The target was protein GrpE from a Clostridiales bacterium.

Target sequence: MRENLEKNCCNDKLIEDIEKADRNLTDEEVDEKGITDEEINDKEEPHKELNSKDTVDEDKEGKDSAKDEVSVLQEQLIKAQEERDEYLSMAQRLQAEFDNYRKRNRSAVSEAYEVAALETVEKFLPVLDNLQRALESSKDNDSPQVQAICKGVEMVVKQFNDILEKMGIEEIDALGQPFDPMYHDAVMQVEAENEEQKNKVVEVLLKGYKTEDRVIRYSMVKVAN

Starting nanobody, numbered sequentially along the chain: QVQLQESGGGLVQPGGSLRLSCIASGRDLSPDYMGWFRQVPGKERTFVSGIEWDSGKTYYVNSVKGRFTISRDRAKNTVYLQMNSLKPEDTAVYYCAALDLLEGSLYWGQGTQVTVSS

In silico complex, binder last:
């Protein structure tokens, strides 16, 4: 049976894809005549058409003329079907290329928004660093007034970290780990105290942060060598 | 905006000496660390020497200890690398770096070529 016009969920799919990409290309929902494989192979009717006045005799003219005419029409039909198939193939290829372009473009926009958000977060990381530094410098002070302020700052740091976590951002694990240039910047090297310490991070000068897919800021570290 | 400008690179024979300078300019830079890195084409940039800005404590990769000396002039915002007994293995582009912990920023210079060849 023709997988042609009426059973074509593909027509609806094609129109949907085109509308998402470019409205002006696909105004017609194609009620095209179906294409079946059997139409091409109709050998049971070797219709021939008389195309010639050259070989005509009156009794056989109609018969020979019809046979020659049918033969010419059959050849024209095959040629037209081949051209139609070529155009269909080109259209299908163009549609696939267009769909791929649309999908890549949509994905690129989503990635750009994510990158912009991470770049914005990176600009605020020094604020987090400085809050953490303030807590560290004050942790041995027993003054109730200082402790009350530190508790407030701790709450802000916690809120900041909660936001990072919700964004899929985590601190890079650096201290005591083997140095990894994919995640760490070695800004200083110190002499290792023993062989186990060689090539390990012995101090984190600035904390690094990453997502599953991207490093936002490398950890800036001292490495034993 | 902070800018680091290296100078003093060049071509020298094995056993020779060069002195690199790096001047920090722009807004008031108060680095916590400054140092030198080097990069051979096709390889990652690697640490050479560093100095803690306030204390003056110095650090060296093992391959340059005893041959290279880092120093600083705080009044001129300049760090120096005196390179003695140069070897062909020291051939690289040398980059100045400055770490500002308050801003959480690592600044880089443009690099200066050092070539040690006979």
């Amino acid at each position: 049976m023709r997988e042609n016009l009426e059973k074509n969920c593909c027509n609806d799919k094609l129109i949907e894809d085109i509308e998402k990409a470019d409205r002006n290309l696909t105004d017609e929902e194609v009620d095209e005549k179906g294409i079946t494989d059997e139409e091409i192979n109709d050998k049971e009717e070797p219709h021939k058409e008389l195309n010639s006045k050259d070989t005509v005799d009156e009794d056989k003219e109609g018969k020979d003329s019809a046979k020659d005419e049918v033969s010419v029409l059959q050849e024209q039909l095959i040629k037209a079907q081949e051209e139609r198939d070529e155009y269909l193939s080109m259209a299908q290829r163009l549609q696939a290329e267009f769909d791929n372009y649309r999908k890549r473009n949509r994905s690129a926009v989503s990635e750009a928004y994510e990158v912009a958000a991470l770049e914005t977060v990176e600009k605020f990381l020094p604020v987090l660093d400085n809050l953490q530094r303030a807590l560290e410098s004050s942790k041995d002070n027993d003054s109730p007034q200082v402790q009350a302020i530190c508790k407030g700052v701790e709450m802000v740091v916690k809120q900041f970290n909660d936001i990072l976590e919700k964004m899929g951002i985590e601190e890079i694990d650096a201290l005591g780990q083997p140095f990894d240039p994919m995640y760490h910047d070695a800004v200083m090297q110190v002499e290792a105290e023993n062989e186990e310490q060689k090539n390990k991070v012995v101090e984190v000068l600035l904390k690094g942060y990453k997502t599953e897919d991207r490093v936002i800021r490398y950890s800036m570290v001292k490495v034993a060598n | 905006q902070v800018q680091l400008q290296e100078s003093g690179g060049g071509l020298v024979q094995p056993g020779g000496s060069l002195r690199l300078s790096c001047i920090a300019s722009g807004r008031d830079l108060s680095p916590d660390y400054m140092g030198w890195f080097r990069q051979v084409p096709g390889k990652e940039r690697t640490f050479v020497s560093g100095i803690e800005w306030d204390s003056g404590k110095t650090y060296y990769v093992n391959s340059v200890k005893g041959r290279f000396t880092i120093s600083r002039d705080r009044a001129k915002n300049t760090v120096y690398l005196q390179m003695n007994s140069l070897k062909p293995e020291d051939t690289a582009v040398y980059y100045c770096a400055a770490l500002d912990l308050l801003e959480g920023s690592l600044y880089w210079g443009q690099g200066t070529q050092v070539t040690v060849s006979s």

All structures and effects on binding described here were computed, and none was measured.

The first mutant, Y33D+G50L, was predicted to diminish binding sharply relative to the starting design, which served as the baseline. Binder Y33, in CDR1, had rested against target M188, L205 and K222, while G50, in CDR2, only grazed M188. The mutant could not be placed reliably on the target. Aspartate probably suited this largely hydrophobic patch poorly, and leucine may have crowded the space left by glycine.

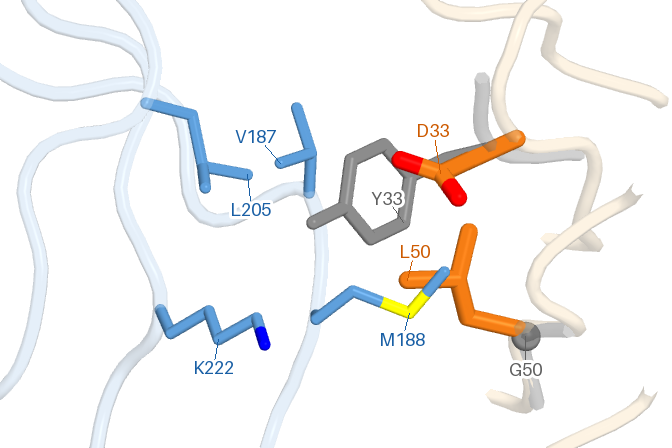
Y33D+G50L laid onto the baseline pose near target V187, M188, L205 and K222, with old side chains in gray, new ones in orange and target residues in blue. Throughout, dashed lines are the polar contacts of just the one model drawn; some don't hold up in repeat predictions, and the text doesn't count them.

For L101D+L102F, both in CDR3, the predicted effect was strongly negative, and no dependable binding mode emerged. In the baseline, binder L101 lay against target L205 and L206, and the backbone of L102 hydrogen-bonded to target N130. Burying a carboxylate against leucines is costly, which made L101D the likelier culprit.

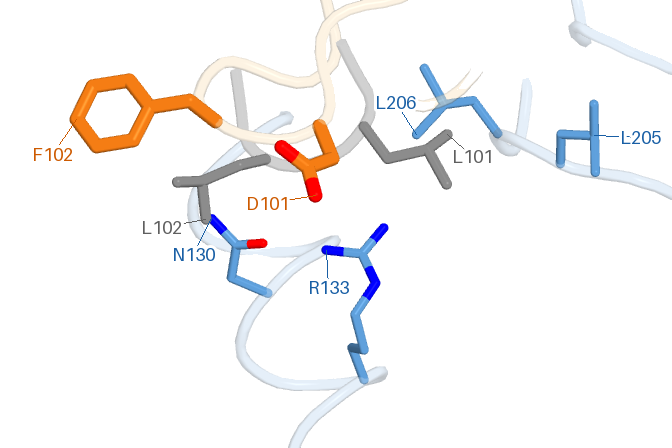
L101D+L102F laid onto the baseline pose near target N130, R133, L205 and L206.

Y59K+L101I was expected to be a much weaker binder, with an uncertain placement. Binder Y59, in CDR2, had covered target M188 and V190, and a flexible, charged lysine is a poor substitute for a flat ring. Isoleucine kept position 101 hydrophobic, but it branches closer to the backbone and may have fitted target L205 and L206 differently.

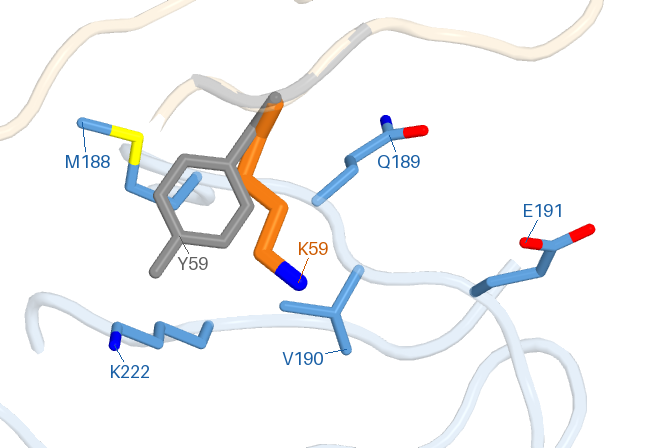
Y59K laid onto the baseline pose near target M188, V190 and K222.

With the CDR3 mutations E103A+S105R, the modelled interface improved, and this mutant became the baseline. Binder residue 103 brushed target P126 both before and after. S105 had made no consistent contact, and R105 only just reached target L206. Such marginal contacts did not explain the gain. Trading an acidic side chain for a basic one may have suited a target that is acidic overall.

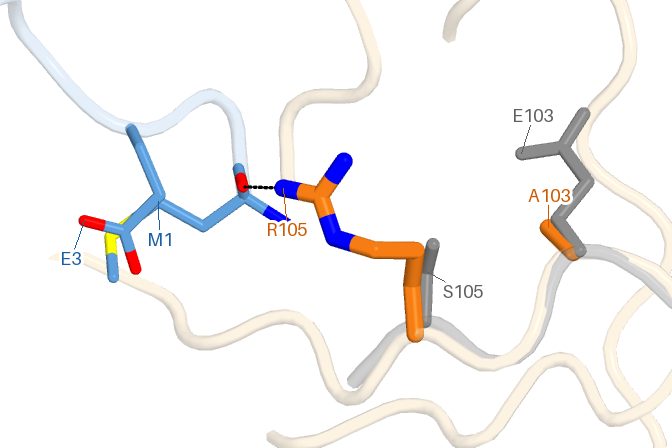
E103A+S105R, shown with target M1 and E3.

Y59G+G104Y was predicted to be highly deleterious, leaving the nanobody without a well-defined position. Glycine removed the binder ring that had covered target M188 and V190. Binder G104, in CDR3, had sat lightly against target P126, D129, L206 and R217, where there may have been too little room for tyrosine.

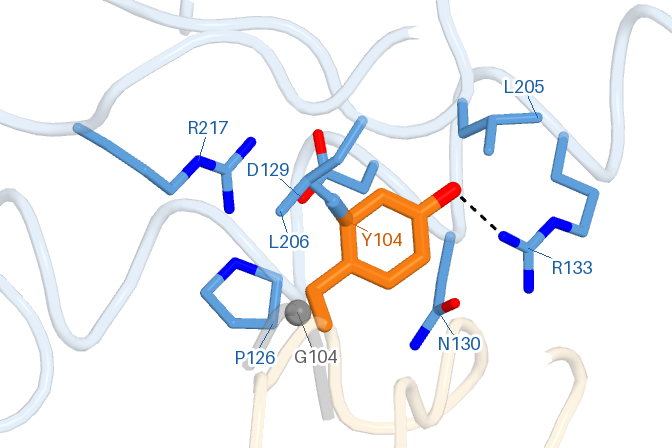
G104Y, shown with target P126, D129, L206 and R217.

The modelled interface also deteriorated badly with Y59L+G104D, which yielded no trustworthy complex. Leucine kept binder position 59 hydrophobic but lacked the broad face that tyrosine presented to target M188 and V190. Aspartate at 104 would have brought a negative charge near target D129. Like tyrosine, it could also have restricted a loop that relied on the flexibility of glycine.

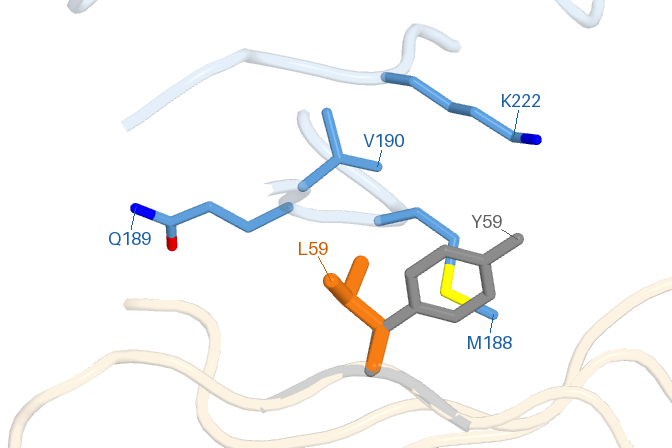
Y59L laid onto the baseline pose near target M188, V190 and K222.

D28G+L102F was predicted to boost binding, and both mutations were carried into the baseline. Binder position 28, in CDR1, had no lasting contact with the target as either residue. F102 preserved the backbone hydrogen bond to target N130 and added packing against that helical residue. The larger, flatter side chain offered a plausible explanation, although the loss of an acidic residue at 28 could have contributed. The result also pointed back to L101D as the main problem in L101D+L102F.

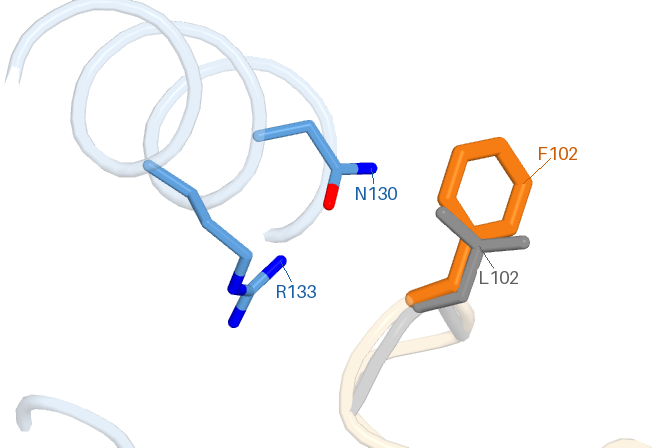
L102F, shown with target N130 and R133.

I51L+E52N, in CDR2, had a strongly negative predicted effect and gave no reliable pose. Binder I51 had made only glancing contact with target M188, but E52 had formed a salt bridge with target K222. Asparagine is shorter and uncharged, so it could not reproduce that pairing. This was the more obvious loss, though I51L might also have disturbed the nanobody's own packing.

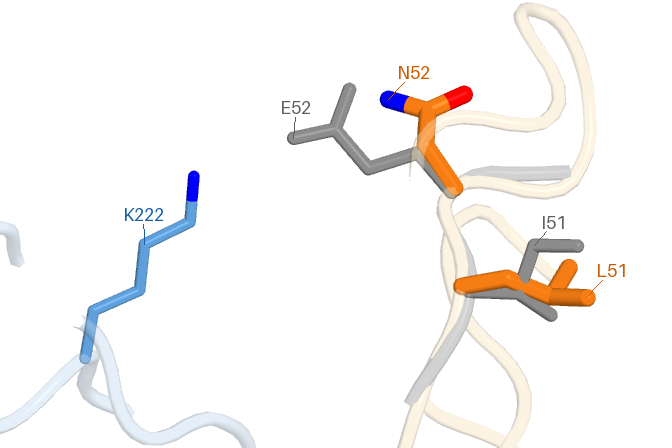
I51L+E52N laid onto the baseline pose near target K222.

Y33L+F102G was predicted to diminish binding greatly, and its position on the target was unresolved. Binder Y33 had been lying against target M188 and L205, a surface that leucine might cover less fully. Glycine at 102 could in principle still offer a backbone hydrogen bond to target N130, but it gave up the ring's packing and probably loosened the loop.

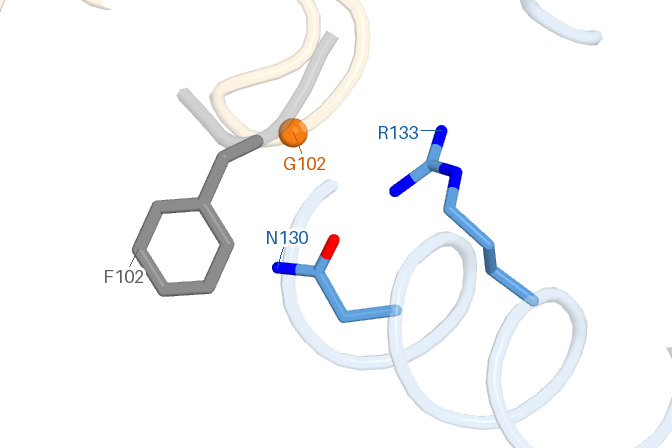
F102G laid onto the baseline pose near target N130 and R133.

G50A+Y59R was expected to bind far more weakly, again without a credible pose. Alanine added only a methyl group at binder position 50, though space beside target M188 may have been tight. Arginine replaced the ring over target M188 and V190 and would have put a positive charge near target K222. Lysine, glycine, leucine and arginine at 59 had all appeared in mutants that fared poorly, suggesting a need for tyrosine, although each came with another mutation.

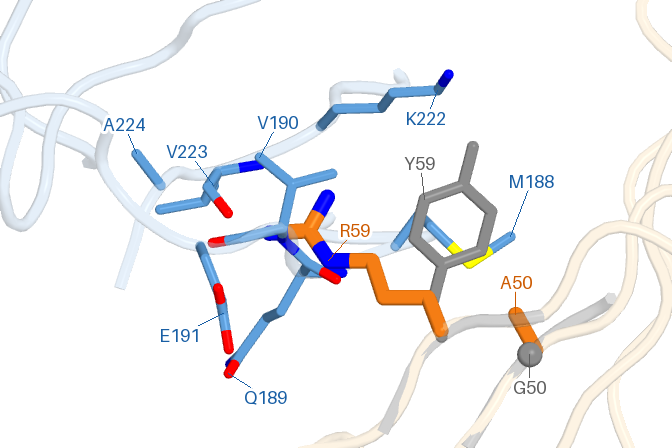
G50A+Y59R laid onto the baseline pose near target M188, V190, E191 and K222.

F102L+A103L was predicted to be deleterious, though less severely. Binder L102 kept the backbone hydrogen bond to target N130 but lost the packing that phenylalanine had supplied. L103 merely skimmed target P126, as alanine had, so its extra bulk gained no evident contact. This supported a role for the ring at 102 without isolating it.

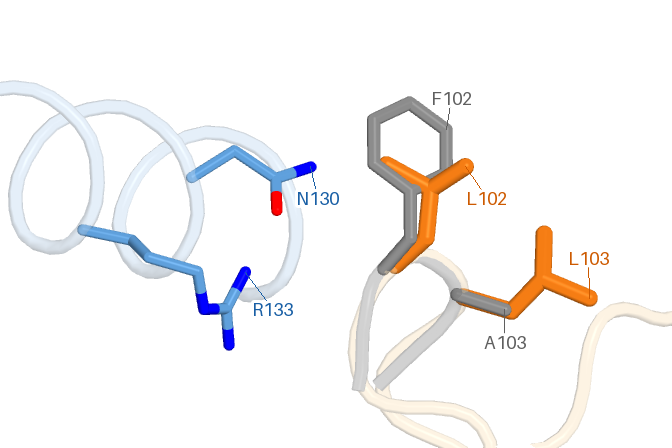
F102L+A103L, shown with target N130 and R133.

The modelled interface deteriorated greatly with Y33L+L101E, for which no convincing arrangement was found. Both original binder residues had leaned on target L205, with Y33 also reaching M188 and L101 reaching L206. The mutant probably undermined this hydrophobic patch from both sides, by removing a ring and introducing a charge.

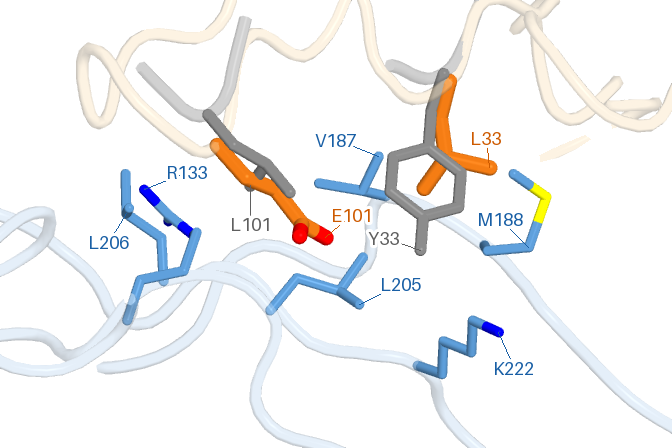
Y33L+L101E laid onto the baseline pose near target M188, L205 and L206.

The predicted effect of D100S+L106R, in CDR3, was positive, and this mutant became the baseline. Binder position 100 made no persistent target contact before or after. R106 kept the packing that leucine had made against target V187 and M220, while adding a salt bridge to target D185 and a hydrogen bond to the backbone of A186. Arginine plausibly suited this spot because its hydrocarbon stem could cover nonpolar surface while its charged tip reached polar partners. The backbone of binder L101 also gained a hydrogen bond to target R133, hinting at a small loop adjustment to which either mutation could have contributed.

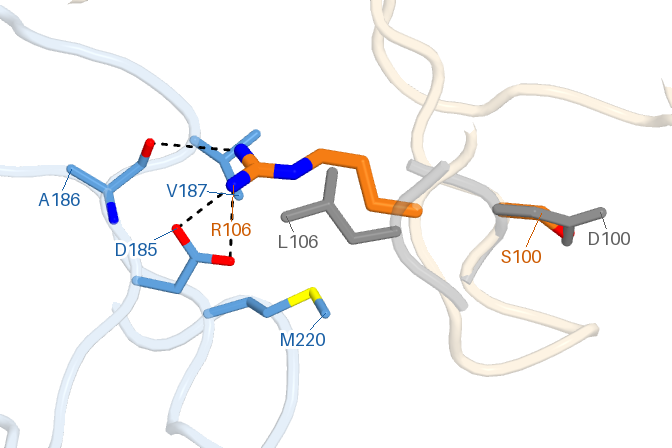
D100S+L106R, shown with target D185, A186, V187 and M220.

Y33R+G104W was expected to be a far weaker binder and could not be positioned with any certainty. Arginine at binder position 33 would have placed a charge on the patch formed by target M188 and L205, close to the like-charged K222. Tryptophan put the largest side chain where G104 had lightly touched target P126, L206 and R217, and may simply not have fitted.

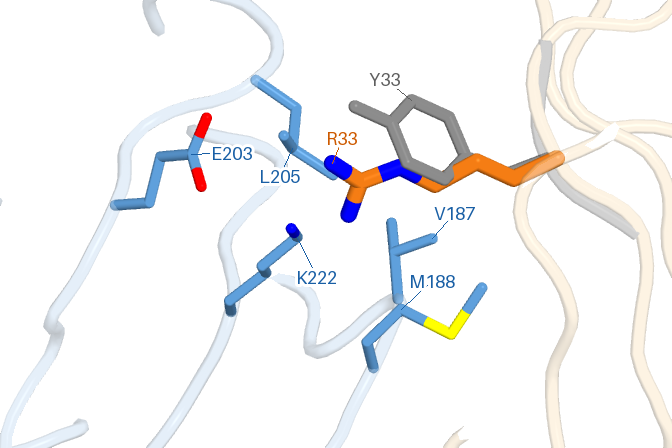
Y33R laid onto the baseline pose near target M188, E203, L205 and K222.

Y33F+E52R was predicted to be strongly deleterious, with no dependable pose. Phenylalanine retained the ring that binder Y33 had set against target M188 and L205, losing only the hydroxyl. E52R was more drastic, replacing the salt bridge to target K222 with likely repulsion. The charge reversal seemed the more probable cause, so this mutant said little about the hydroxyl.

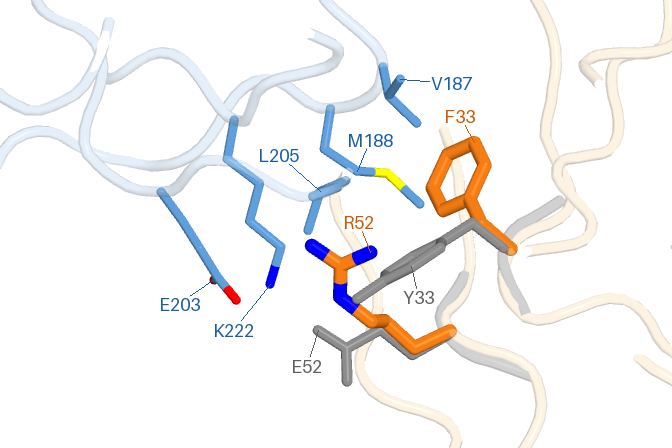
Y33F+E52R laid onto the baseline pose near target M188, L205 and K222.

Y33D+E52M likewise had a large negative predicted effect and an unresolved binding mode. Methionine has roughly the reach of glutamate but no charge to pair with target K222. Aspartate at binder position 33 supplied a negative charge nearby, but it evidently did not compensate, perhaps because it came at the cost of the ring over target M188 and L205.

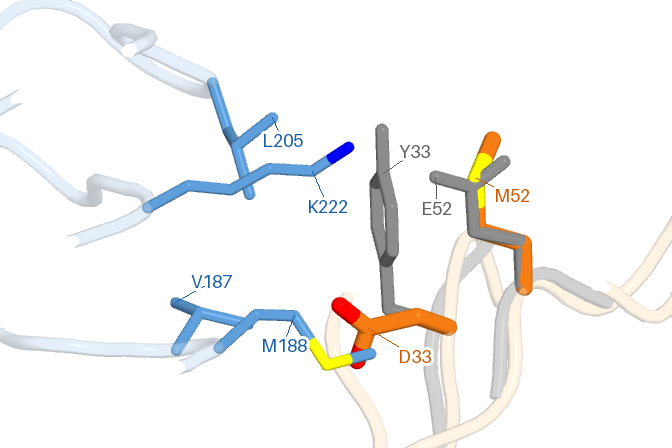
Y33D+E52M laid onto the baseline pose near target M188, L205 and K222.

L99Y+F102I was predicted to diminish binding substantially. Binder L99, in CDR3, had nestled against target V187, L205 and M220, whereas tyrosine kept V187 and M220 but lost L205. I102 no longer made the backbone hydrogen bond to target N130 and only grazed P126, N130 and R133. Elsewhere, binder L101 lost its packing against target L206, and binder Y33 gained contact with V187. These changes suggested that CDR3 had shifted out of its close fit, though either mutation could have been responsible.

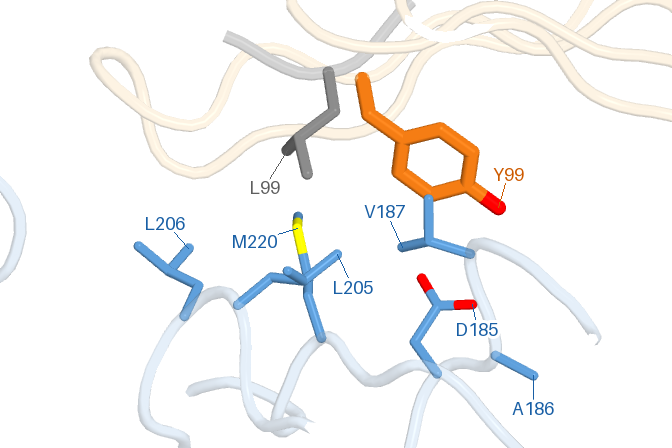
L99Y, shown with target V187, L205, L206 and M220.

The best design overall was the baseline reached with D100S+L106R, carrying D28G+D100S+L102F+E103A+S105R+L106R. It was expected to be a much stronger binder than the starting nanobody, and its interface was modelled with confidence.

Final sequence: QVQLQESGGGLVQPGGSLRLSCIASGRGLSPDYMGWFRQVPGKERTFVSGIEWDSGKTYYVNSVKGRFTISRDRAKNTVYLQMNSLKPEDTAVYYCAALSLFAGRRYWGQGTQVTVSS

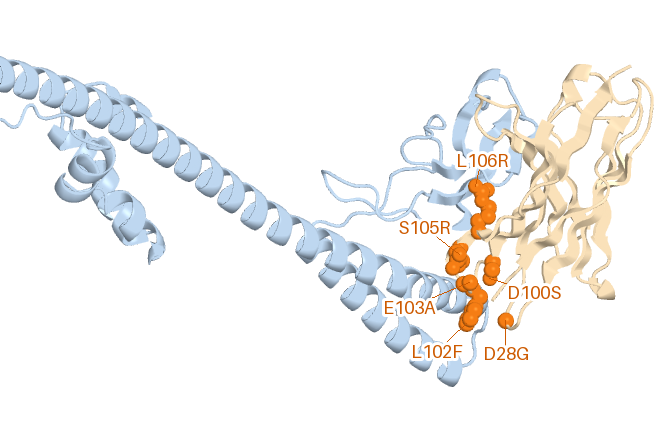
The final complex, with the target in pale blue, the binder in pale orange and the side chains that differ from the start as orange spheres.

Taken together, the predictions favored a binder that covered the target's hydrophobic surface at V187, M188, V190, L205, L206 and M220. Tyrosines at binder positions 33 and 59 lay over M188, with Y59 also hydrogen-bonding to target K222 in the final design. Leucines at 99 and 101 fitted against target L205 and its neighbors. Binder framework residues F37 and F47 covered target V187, and K65 paired with target E191, although these three were never varied.

Around that core, the predictions favored glutamate at binder position 52 for target K222, arginine at 106 for target D185 and A186, and phenylalanine at 102 against target N130, with the CDR3 backbone hydrogen-bonded to target N130 and R133. Every gain also removed an acidic binder residue that made little or no contact. The changes to avoid appeared to be charge at binder position 101, loss of the rings at 33 and 59, loss of the negative charge at 52, and added bulk at G50, L99 or G104. Because mutations always came in pairs, each of these preferences remained an inference.